# A minibinder for a Bacillota hydrogenase maturation protease

An exposed β-strand poses a particular chemical problem: a binder that pairs with it has to displace water from its backbone while accommodating the mixture of charged and nonpolar side chains around it. This site, on a hydrogenase maturation protease from Bacillota, combines such a strand with neighbouring loops and helices.

Target sequence: MKLIVAGIGNVLMKDDGLGVYVIQKLSERPWPEQVELVDAGIASFEILDVFCSADHIIVVDTMTAGGEPGTIYRAPLEELGLISNPAVTSLHELHFTEAIKMVNLMGYHPQVIVFGVEPYQVELGMELSPVIAEKIPRLLELVEAEIHHIIDSK

Starting binder, 64 residues: SISEEELEEVKKEIKRLLGPRTVIMIEFDDDGNEWISINAPSGEIYTVKREAASVEAFLKEARQ

Here is the predicted structure of the unmutated complex.
């Protein structure tokens, strides 16, 4: 069993880099070998081989779904990416959804869970806004709980 | 509380009522509560607590 935890986003655009920041924070401690942490940046197609190797993928990204800044969501990718819904925007213009579609066409079917966070400031800058920075501890707890749930299931 | 199987049936009925493009997510608040966030294709958003989720709870929320 292999689990990938992928952070998506543009670290040059303040809160848009949230997913990458989460991966950096998770990398500060050791994980079992079956867990791979991936800084995916702004959705690189060059990591398709990495995604094909996984049984499970957790994705962390910003998401606009009508909530207040800092609202944290969890959903299966199928809920978000297979049906176009203009009221919900995530995964950096849905490029990750297209990447997983390619993975499926290659014969691989990882189970994908998305953690999305409503951003506050998406503008040129290297730091998370204070509003989003305050949510990071809670987001890390939720992501870590999902990691352990997946690892401990048979 | 509601089982995962019961929740999936509730989700199916909500999508039947609002359309298959309805997005249903878990939303987390600061107090550790989980909510079912229902984003309709119309742009309407409904939330009900996960432990009280049912078609009836959704309909009550939708009437407000």
């Amino acid at each position: 069993m292999k689990l990938i935890v992928a952070g998506i986003g543009n670290v040059l655009m303040k809160d848009d880099g949230l997913g990458v920041y989460v991966i950096q924070k998770l990398s500060e401690r050791p994980w079992p070998e079956q867990v791979e942490l991936v800084d995916a940046g702004i959705a690189s197609f060059e990591i398709l081989d990495v995604f094909c190797s996984a049984d499970h993928i957790i994705v962390v990204d910003t998401m606009t779904a009508g909530g207040e800044p800092g609202t944290i969501y969890r959903a299966p990718l199928e809920e978000l990416g297979l049906i176009s819904n203009p009221a919900v925007t995530s995964l950096h213009e849905l490029h990750f959804t297209e990447a997983i579609k390619m993975v499926n066409l290659m014969g691989y079917h990882p189970q994908v869970i998305v953690f999305g966070v409503e951003p506050y400031q998406v503008e040129l800058g290297m730091e998370l806004s204070p509003v989003i920075a305050e949510k990071i501890p809670r987001l890390l707890e939720l992501v870590e709980a999902e990691i352990h749930h997946i690892i401990d299931s048979k | 509380s509601i089982s995962e199987e019961e929740l999936e049936e509730v989700k199916k009925e909500i999508k039947r009522l609002l359309g298959p493009r309805t997005v249903i997510m878990i939303e987390f608040d600061d107090d550790g509560n989980e909510w079912i966030s229902i984003n309709a294709p119309s742009g309407e958003i409904y939330t009900v607590k996960r432990e009280a989720a049912s078609v009836e709870a959704f309909l009550k929320e939708a009437r407000q």

All structures and binding effects here come from computation rather than measurement. The binder's first strand pairs with target I72 and R74, while its second lies by the target loops containing A65 and V88. Each mutant is built on, and compared with, the best design so far, called the baseline. Mutations are always in the binder.

## The paired strand and its flanks

V23W+I45M changes a first-strand valine resting on target V88 and a third-strand isoleucine resting on target G66. When you put this pair into the binder, predicted affinity for the target falls, and the baseline stays. The complex cannot be modelled with confidence, so the new contacts are unknown. The bulky tryptophan may be hard to fit, but the methionine could also be responsible.

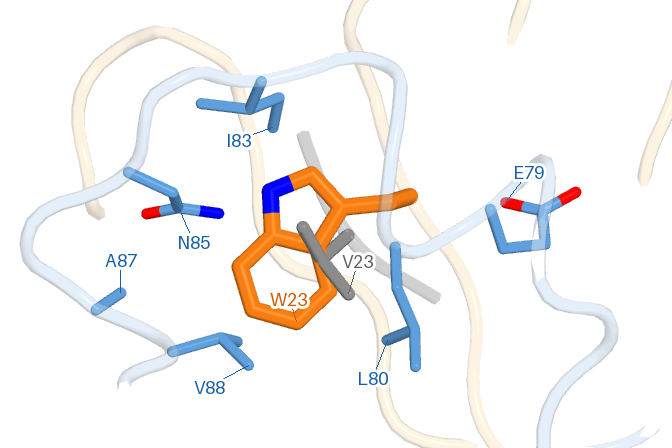
V23W near target E79, L80, N85 and V88, with the old side chain gray, the new one orange and target residues blue. Here and below, any dashes link polar atoms that lie close in one sampled model; the description keeps to bonds found in a majority of the models.

D30Q replaces a loop aspartate that forms a salt bridge with target K135. The predicted outcome is no real change in binding, and the baseline keeps D30. The neutral glutamine only grazes K135, suggesting that the bridge is worth little, as is common for ion pairs exposed to water.

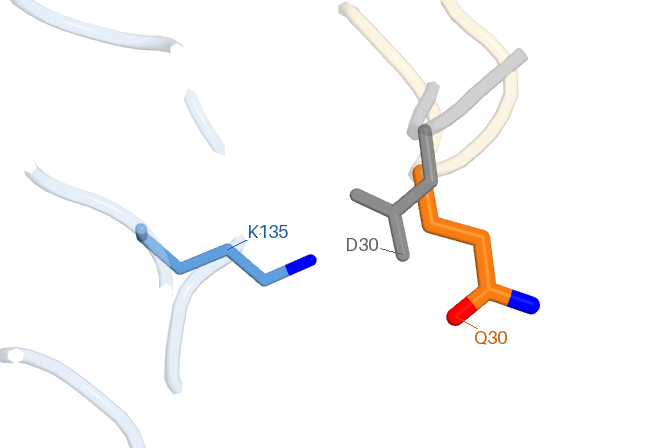
D30Q beside target K135.

I26D+E27R+S37Q alters both strands. Binder I26 pairs its backbone with target R74 and lies against that side chain, E27 rests on target T71 and Y73, and S37 just brushes Y73. What happens to predicted binding is that it goes up, making this mutant the baseline. D26 adds a salt bridge to R74, R27 keeps the glutamate's partners, and Q37 reaches the backbone of target A65 with a hydrogen bond. Binder M25 also shifts from target M63 to A65. Either new polar interaction could help, but this mutant cannot separate them.

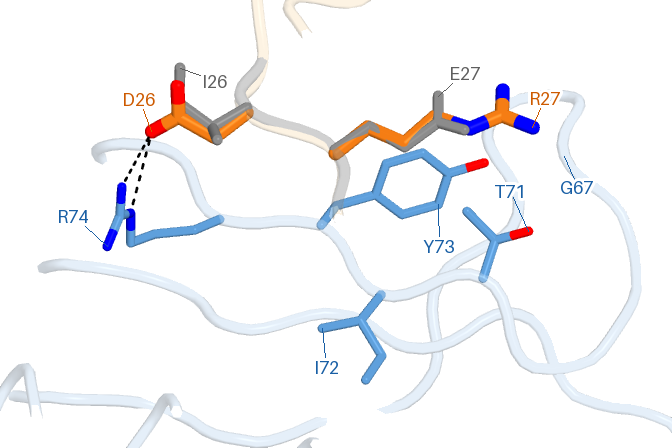
E27R and I26D along target T71, I72, Y73 and R74.

V23A shortens the first-strand side chain that contacts target V88. With alanine in the binder, predicted affinity holds, and the baseline retains valine. A23 touches target L80 instead, while binder R21 gains a hydrogen bond to the backbone of target S84 and binder M25 leaves target A75. These small rearrangements may offset one another.

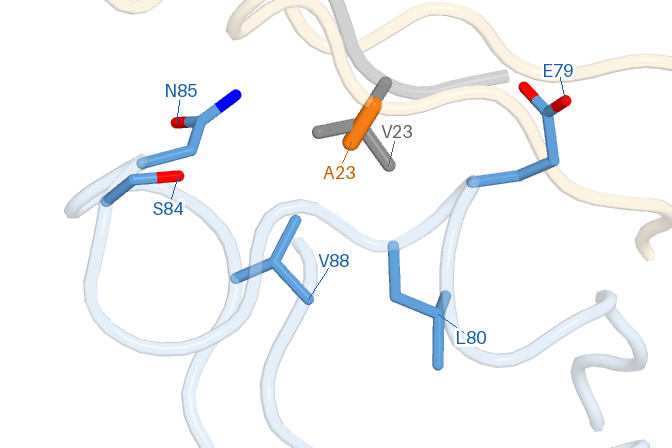
V23A among target E79, L80, S84, N85 and V88.

R27Y puts an aromatic ring in place of the arginine lying across target T71 and Y73. The outcome is a predicted loss of binding, so R27 stays. Tyrosine touches the same residues, and the contacts therefore do not explain the loss. A flexible chain may settle onto this surface more easily than a rigid ring.

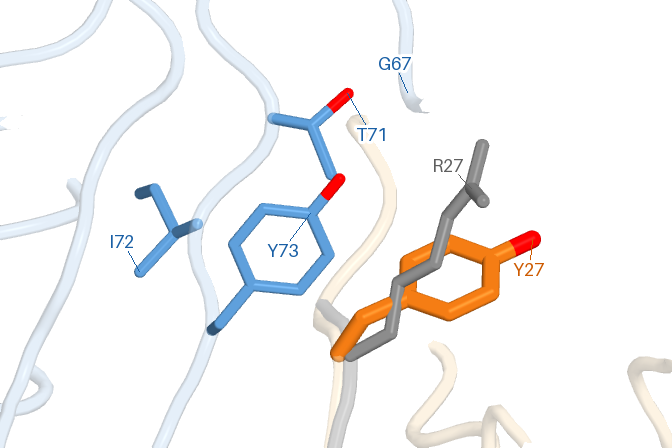
R27Y next to target T71 and Y73.

K15R+I24L+D26P changes a helix lysine salt-bridged to target E79, a first-strand isoleucine whose backbone hydrogen-bonds to E79, and the aspartate paired with target R74. Modelled binding goes down sharply, and the mutant is set aside. R15 and L24 preserve their links to E79. P26 keeps a backbone bond to R74 but has no salt bridge, and binder M25 loses target A65 and L80 while regaining M63. Proline, which lacks an amide hydrogen and distorts strands, is the likeliest cause, although it is not tested alone.

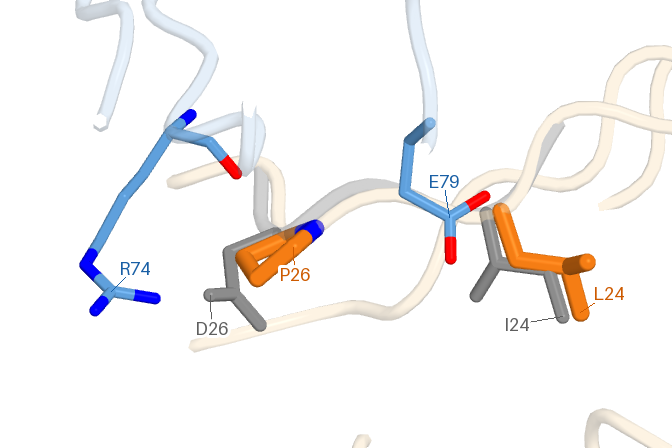
D26P and I24L with target R74 and E79.

## The second strand and the nonpolar contacts

N39T replaces a second-strand asparagine that hydrogen-bonds to the backbone of target A65, bonds through its own backbone to target N85, and rests on target V88. When you put threonine here, affinity is predicted to hold, and the baseline is unchanged. T39 loses the A65 bond but keeps the other contacts, while binder M25 trades A65 for target M63 and V88. The lost bond seems either minor or compensated by this repacking.

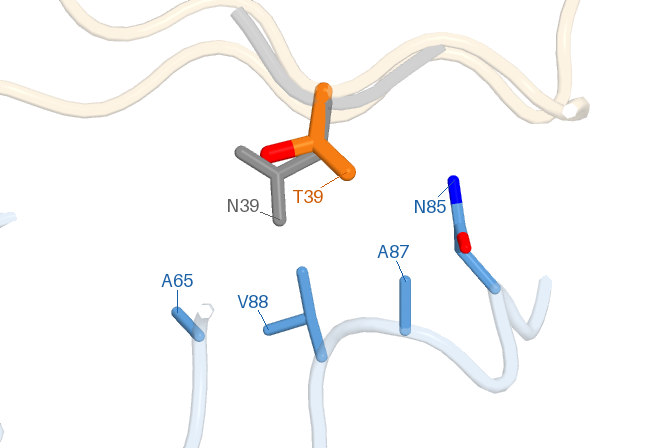
N39T near target A65, N85, A87 and V88.

I24K+F28L changes two first-strand residues. I24 meets target E79 through its backbone, while F28 pairs with target I72 and sets its ring against I72, R74 and L142. The computed outcome is a large loss of binding, and neither mutation is kept. K24 adds contact with E79 and L28 retains the ring's partners, but binder M25 loses target A75 and L80. Leucine may fill the site less well, or lysine may unsettle the strand by replacing a nonpolar, β-branched residue.

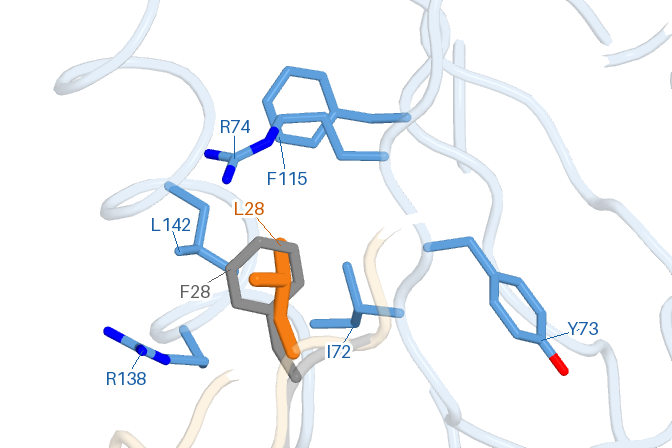
F28L against target I72, R74, R138 and L142.

A40L enlarges a second-strand alanine that scarcely reaches target N85. What happens to binding in the model is that it goes up, and L40 joins the baseline. The leucine itself only skims target A87. Elsewhere, binder R21 bonds to the backbone of target S84, V23 picks up target A87, and Q37 settles against target Y73. The benefit is probably indirect, with leucine perhaps supporting the binder in a shape that suits the target loop.

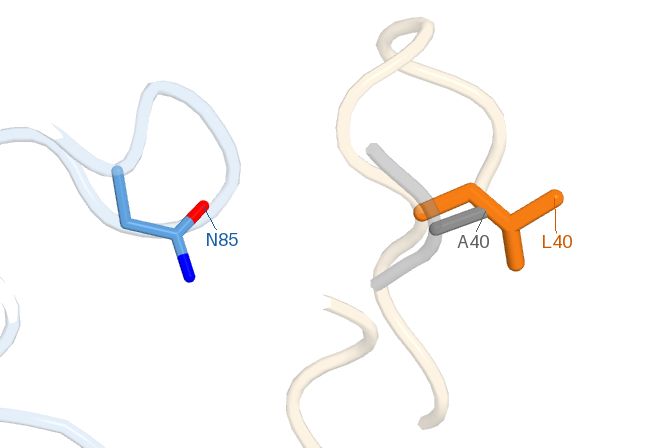
A40L near target N85.

## The centre and end of the paired strand

M25K+R27V replaces the methionine nestled among target A65, Y73, A75 and L80, along with the arginine on target T71 and Y73. When you put these into the binder, predicted affinity falls steeply, so the baseline stands. K25 loses A65, V27 loses T71, and binder V23 and N39 no longer rest on target A87. Placing a charge in a largely nonpolar patch is probably costly, though the shorter reach of valine may contribute.

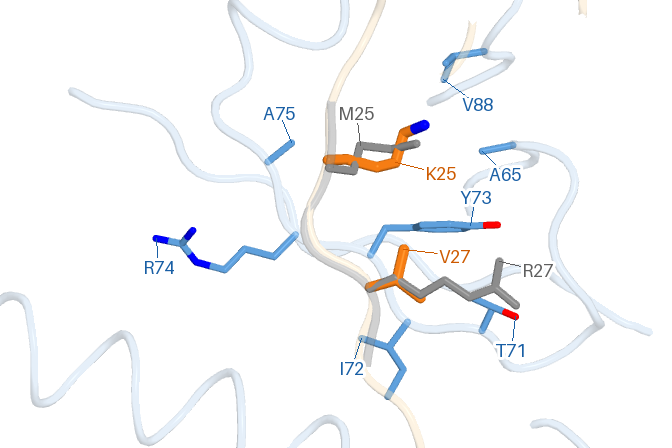
M25K and R27V facing target A65, T71, Y73 and A75.

D26I+R27E restores the starting residues at both positions, replacing the aspartate bridged to target R74 and the arginine on target T71 and Y73. The outcome is no real change in predicted binding, and the baseline keeps D26 and R27. I26 retains the backbone pairing with R74, while E27 rests on T71 alone. Neither the salt bridge nor a positive charge at 27 appears essential. That hints that Q37 mattered in the earlier triple mutant, although it is never isolated.

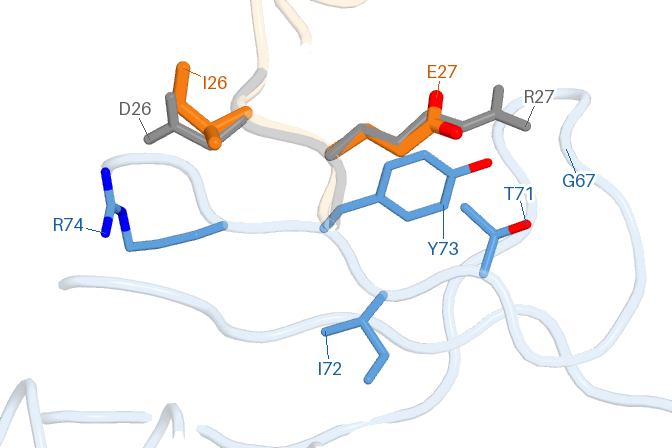
D26I and R27E along target T71, Y73 and R74.

K11R+F28W changes a helix lysine that glances off target P76 and the phenylalanine against target I72, R74 and L142. Binding is predicted to go down by a wide margin, and the mutant is dropped. R11 makes no lasting contact. W28 adds target Y73, but binder M25 loses target A75 and L80, and D26 no longer lies against R74. The larger ring may lever the strand out of position, though an effect of R11 cannot be excluded.

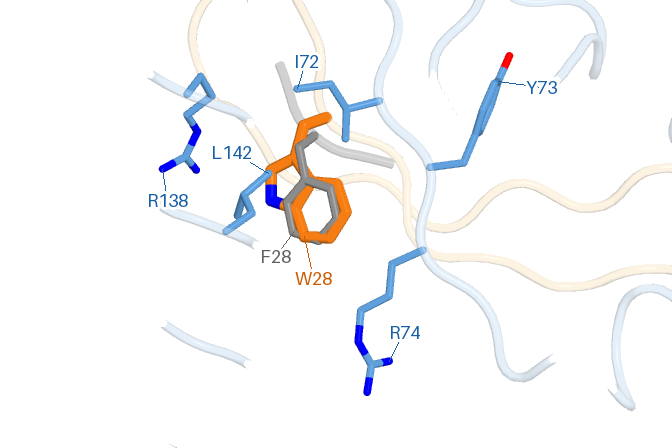
F28W against target I72, Y73, R74 and L142.

K11I+V23M+F28H changes the same lysine near target P76 and the same phenylalanine, plus the valine now touching target A87 and V88. With these in the binder, computed affinity falls, leaving the baseline as it is. I11 has no stable partner, M23 spreads over target E79, L80 and V88, and binder N39 loses A87. H28 keeps target I72 and L142 but no longer rests on R74. Its smaller, more polar ring may suit this spot poorly, but the three effects are entangled.

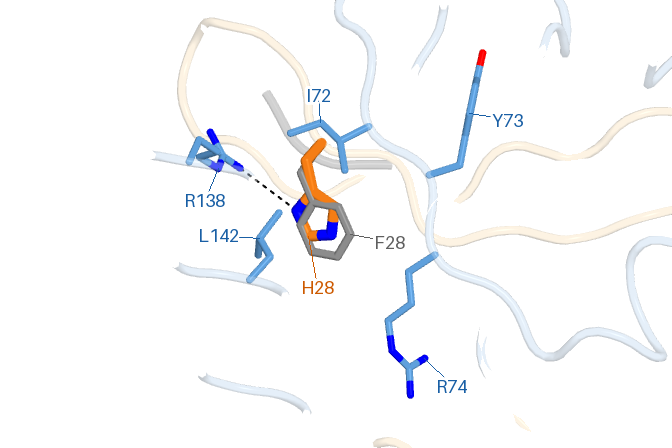
F28H near target I72, R74 and L142.

## The target's 84–88 loop and the adjoining strand

R27N+P41F replaces the arginine on target T71 and Y73 and a binder loop proline at the fringe of target P86 and A87. The expected outcome is a large loss of binding, and neither mutation is carried forward. F41 lands on P86, but N27 makes only faint contact with the target strand, and binder R21, V23 and M25 lose target S84, A87 and A75, respectively. Asparagine may be too short for its position, or the new ring may displace the loop.

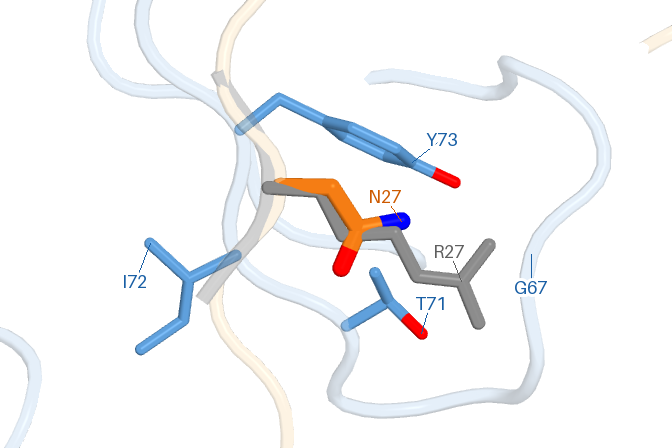
R27N beside target T71, I72 and Y73.

D26I+P41M replaces the aspartate bridged to target R74 and that same proline near target P86 and A87. What happens to predicted binding is that it goes up, and this mutant becomes the baseline. M41 lies along target S84, N85 and P86, and binder V23 and N39 also gain contact with N85. I26 pairs with R74 and rests against it, while binder E34 supplies a replacement salt bridge. Since D26I+R27E makes little difference, the flexible methionine is a plausible source of the gain, but neither mutation is tested alone.

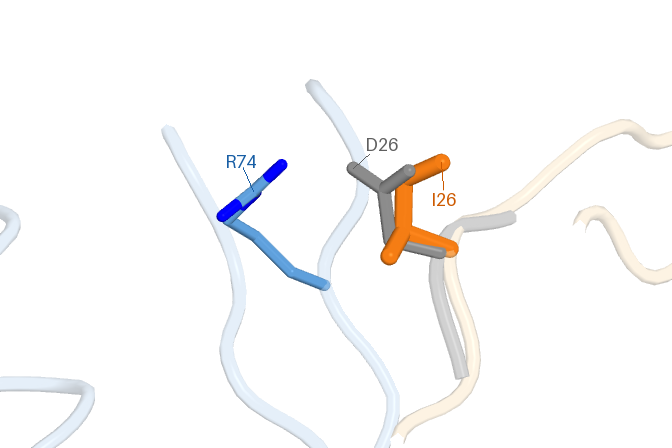
D26I beside target R74.

V23I adds a methylene group to the valine now touching target L80, N85 and V88. When you put it into the binder, modelled affinity holds, so the baseline keeps V23. Isoleucine touches the same residues, and binder N39 loses its backbone bond to N85. As with alanine, a modest change in size seems to matter little here.

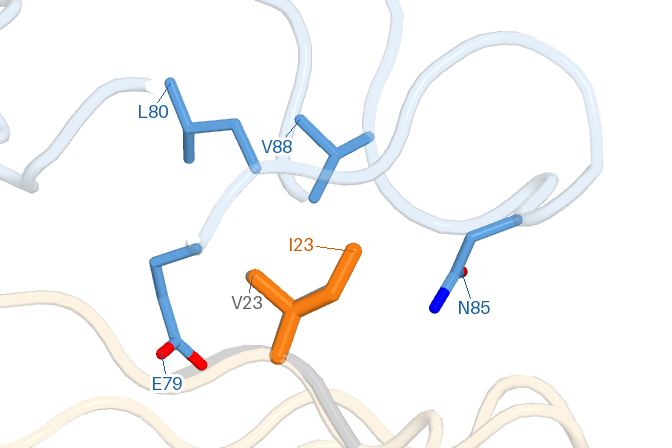
V23I among target E79, L80, N85 and V88.

## What the target favors

The best design carries E27R+S37Q+A40L+P41M, with position 26 back at isoleucine. It is predicted to bind far better than the starting binder, with a confidently modelled interface.

Final sequence: SISEEELEEVKKEIKRLLGPRTVIMIRFDDDGNEWIQINLMSGEIYTVKREAASVEAFLKEARQ

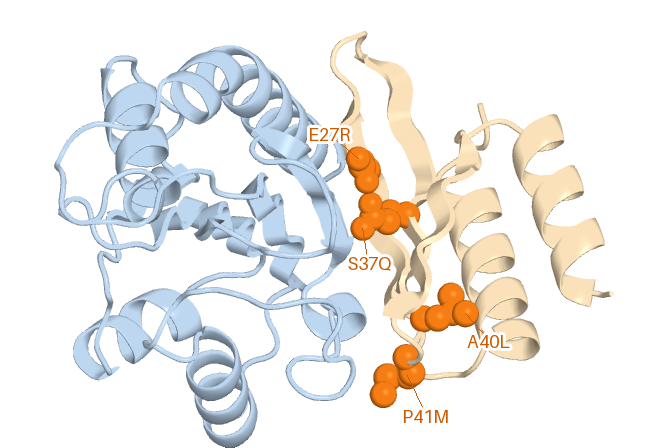
The whole final complex, with the target pale blue, the binder pale orange and side chains that differ from the start as orange spheres.

The predictions favor a regular first strand, with binder positions 26 and 28 paired to target R74 and I72. They favor nonpolar methionine at 25, against target A65, Y73 and A75, and phenylalanine at 28, against target I72, R74 and L142, although replacements at both are tested only in combinations. Position 26 accepts isoleucine or aspartate, position 27 suits a long flexible chain such as arginine or glutamate, and position 23 takes a small or medium aliphatic residue.

The predicted gains come with glutamine at 37 reaching the backbone of target A65, leucine at 40, and methionine at 41 along target S84 to P86. Only the leucine's benefit is isolated. The salt bridges from binder 26 and 30 look dispensable, while the one from binder K15 to target E79 is never tested by removing its charge.

The clearest substitution to avoid is tyrosine at 27. Evidence from combined mutations also argues for caution with tryptophan at 23, lysine at 25, proline at 26, short side chains at 27, and leucine, tryptophan or histidine at 28.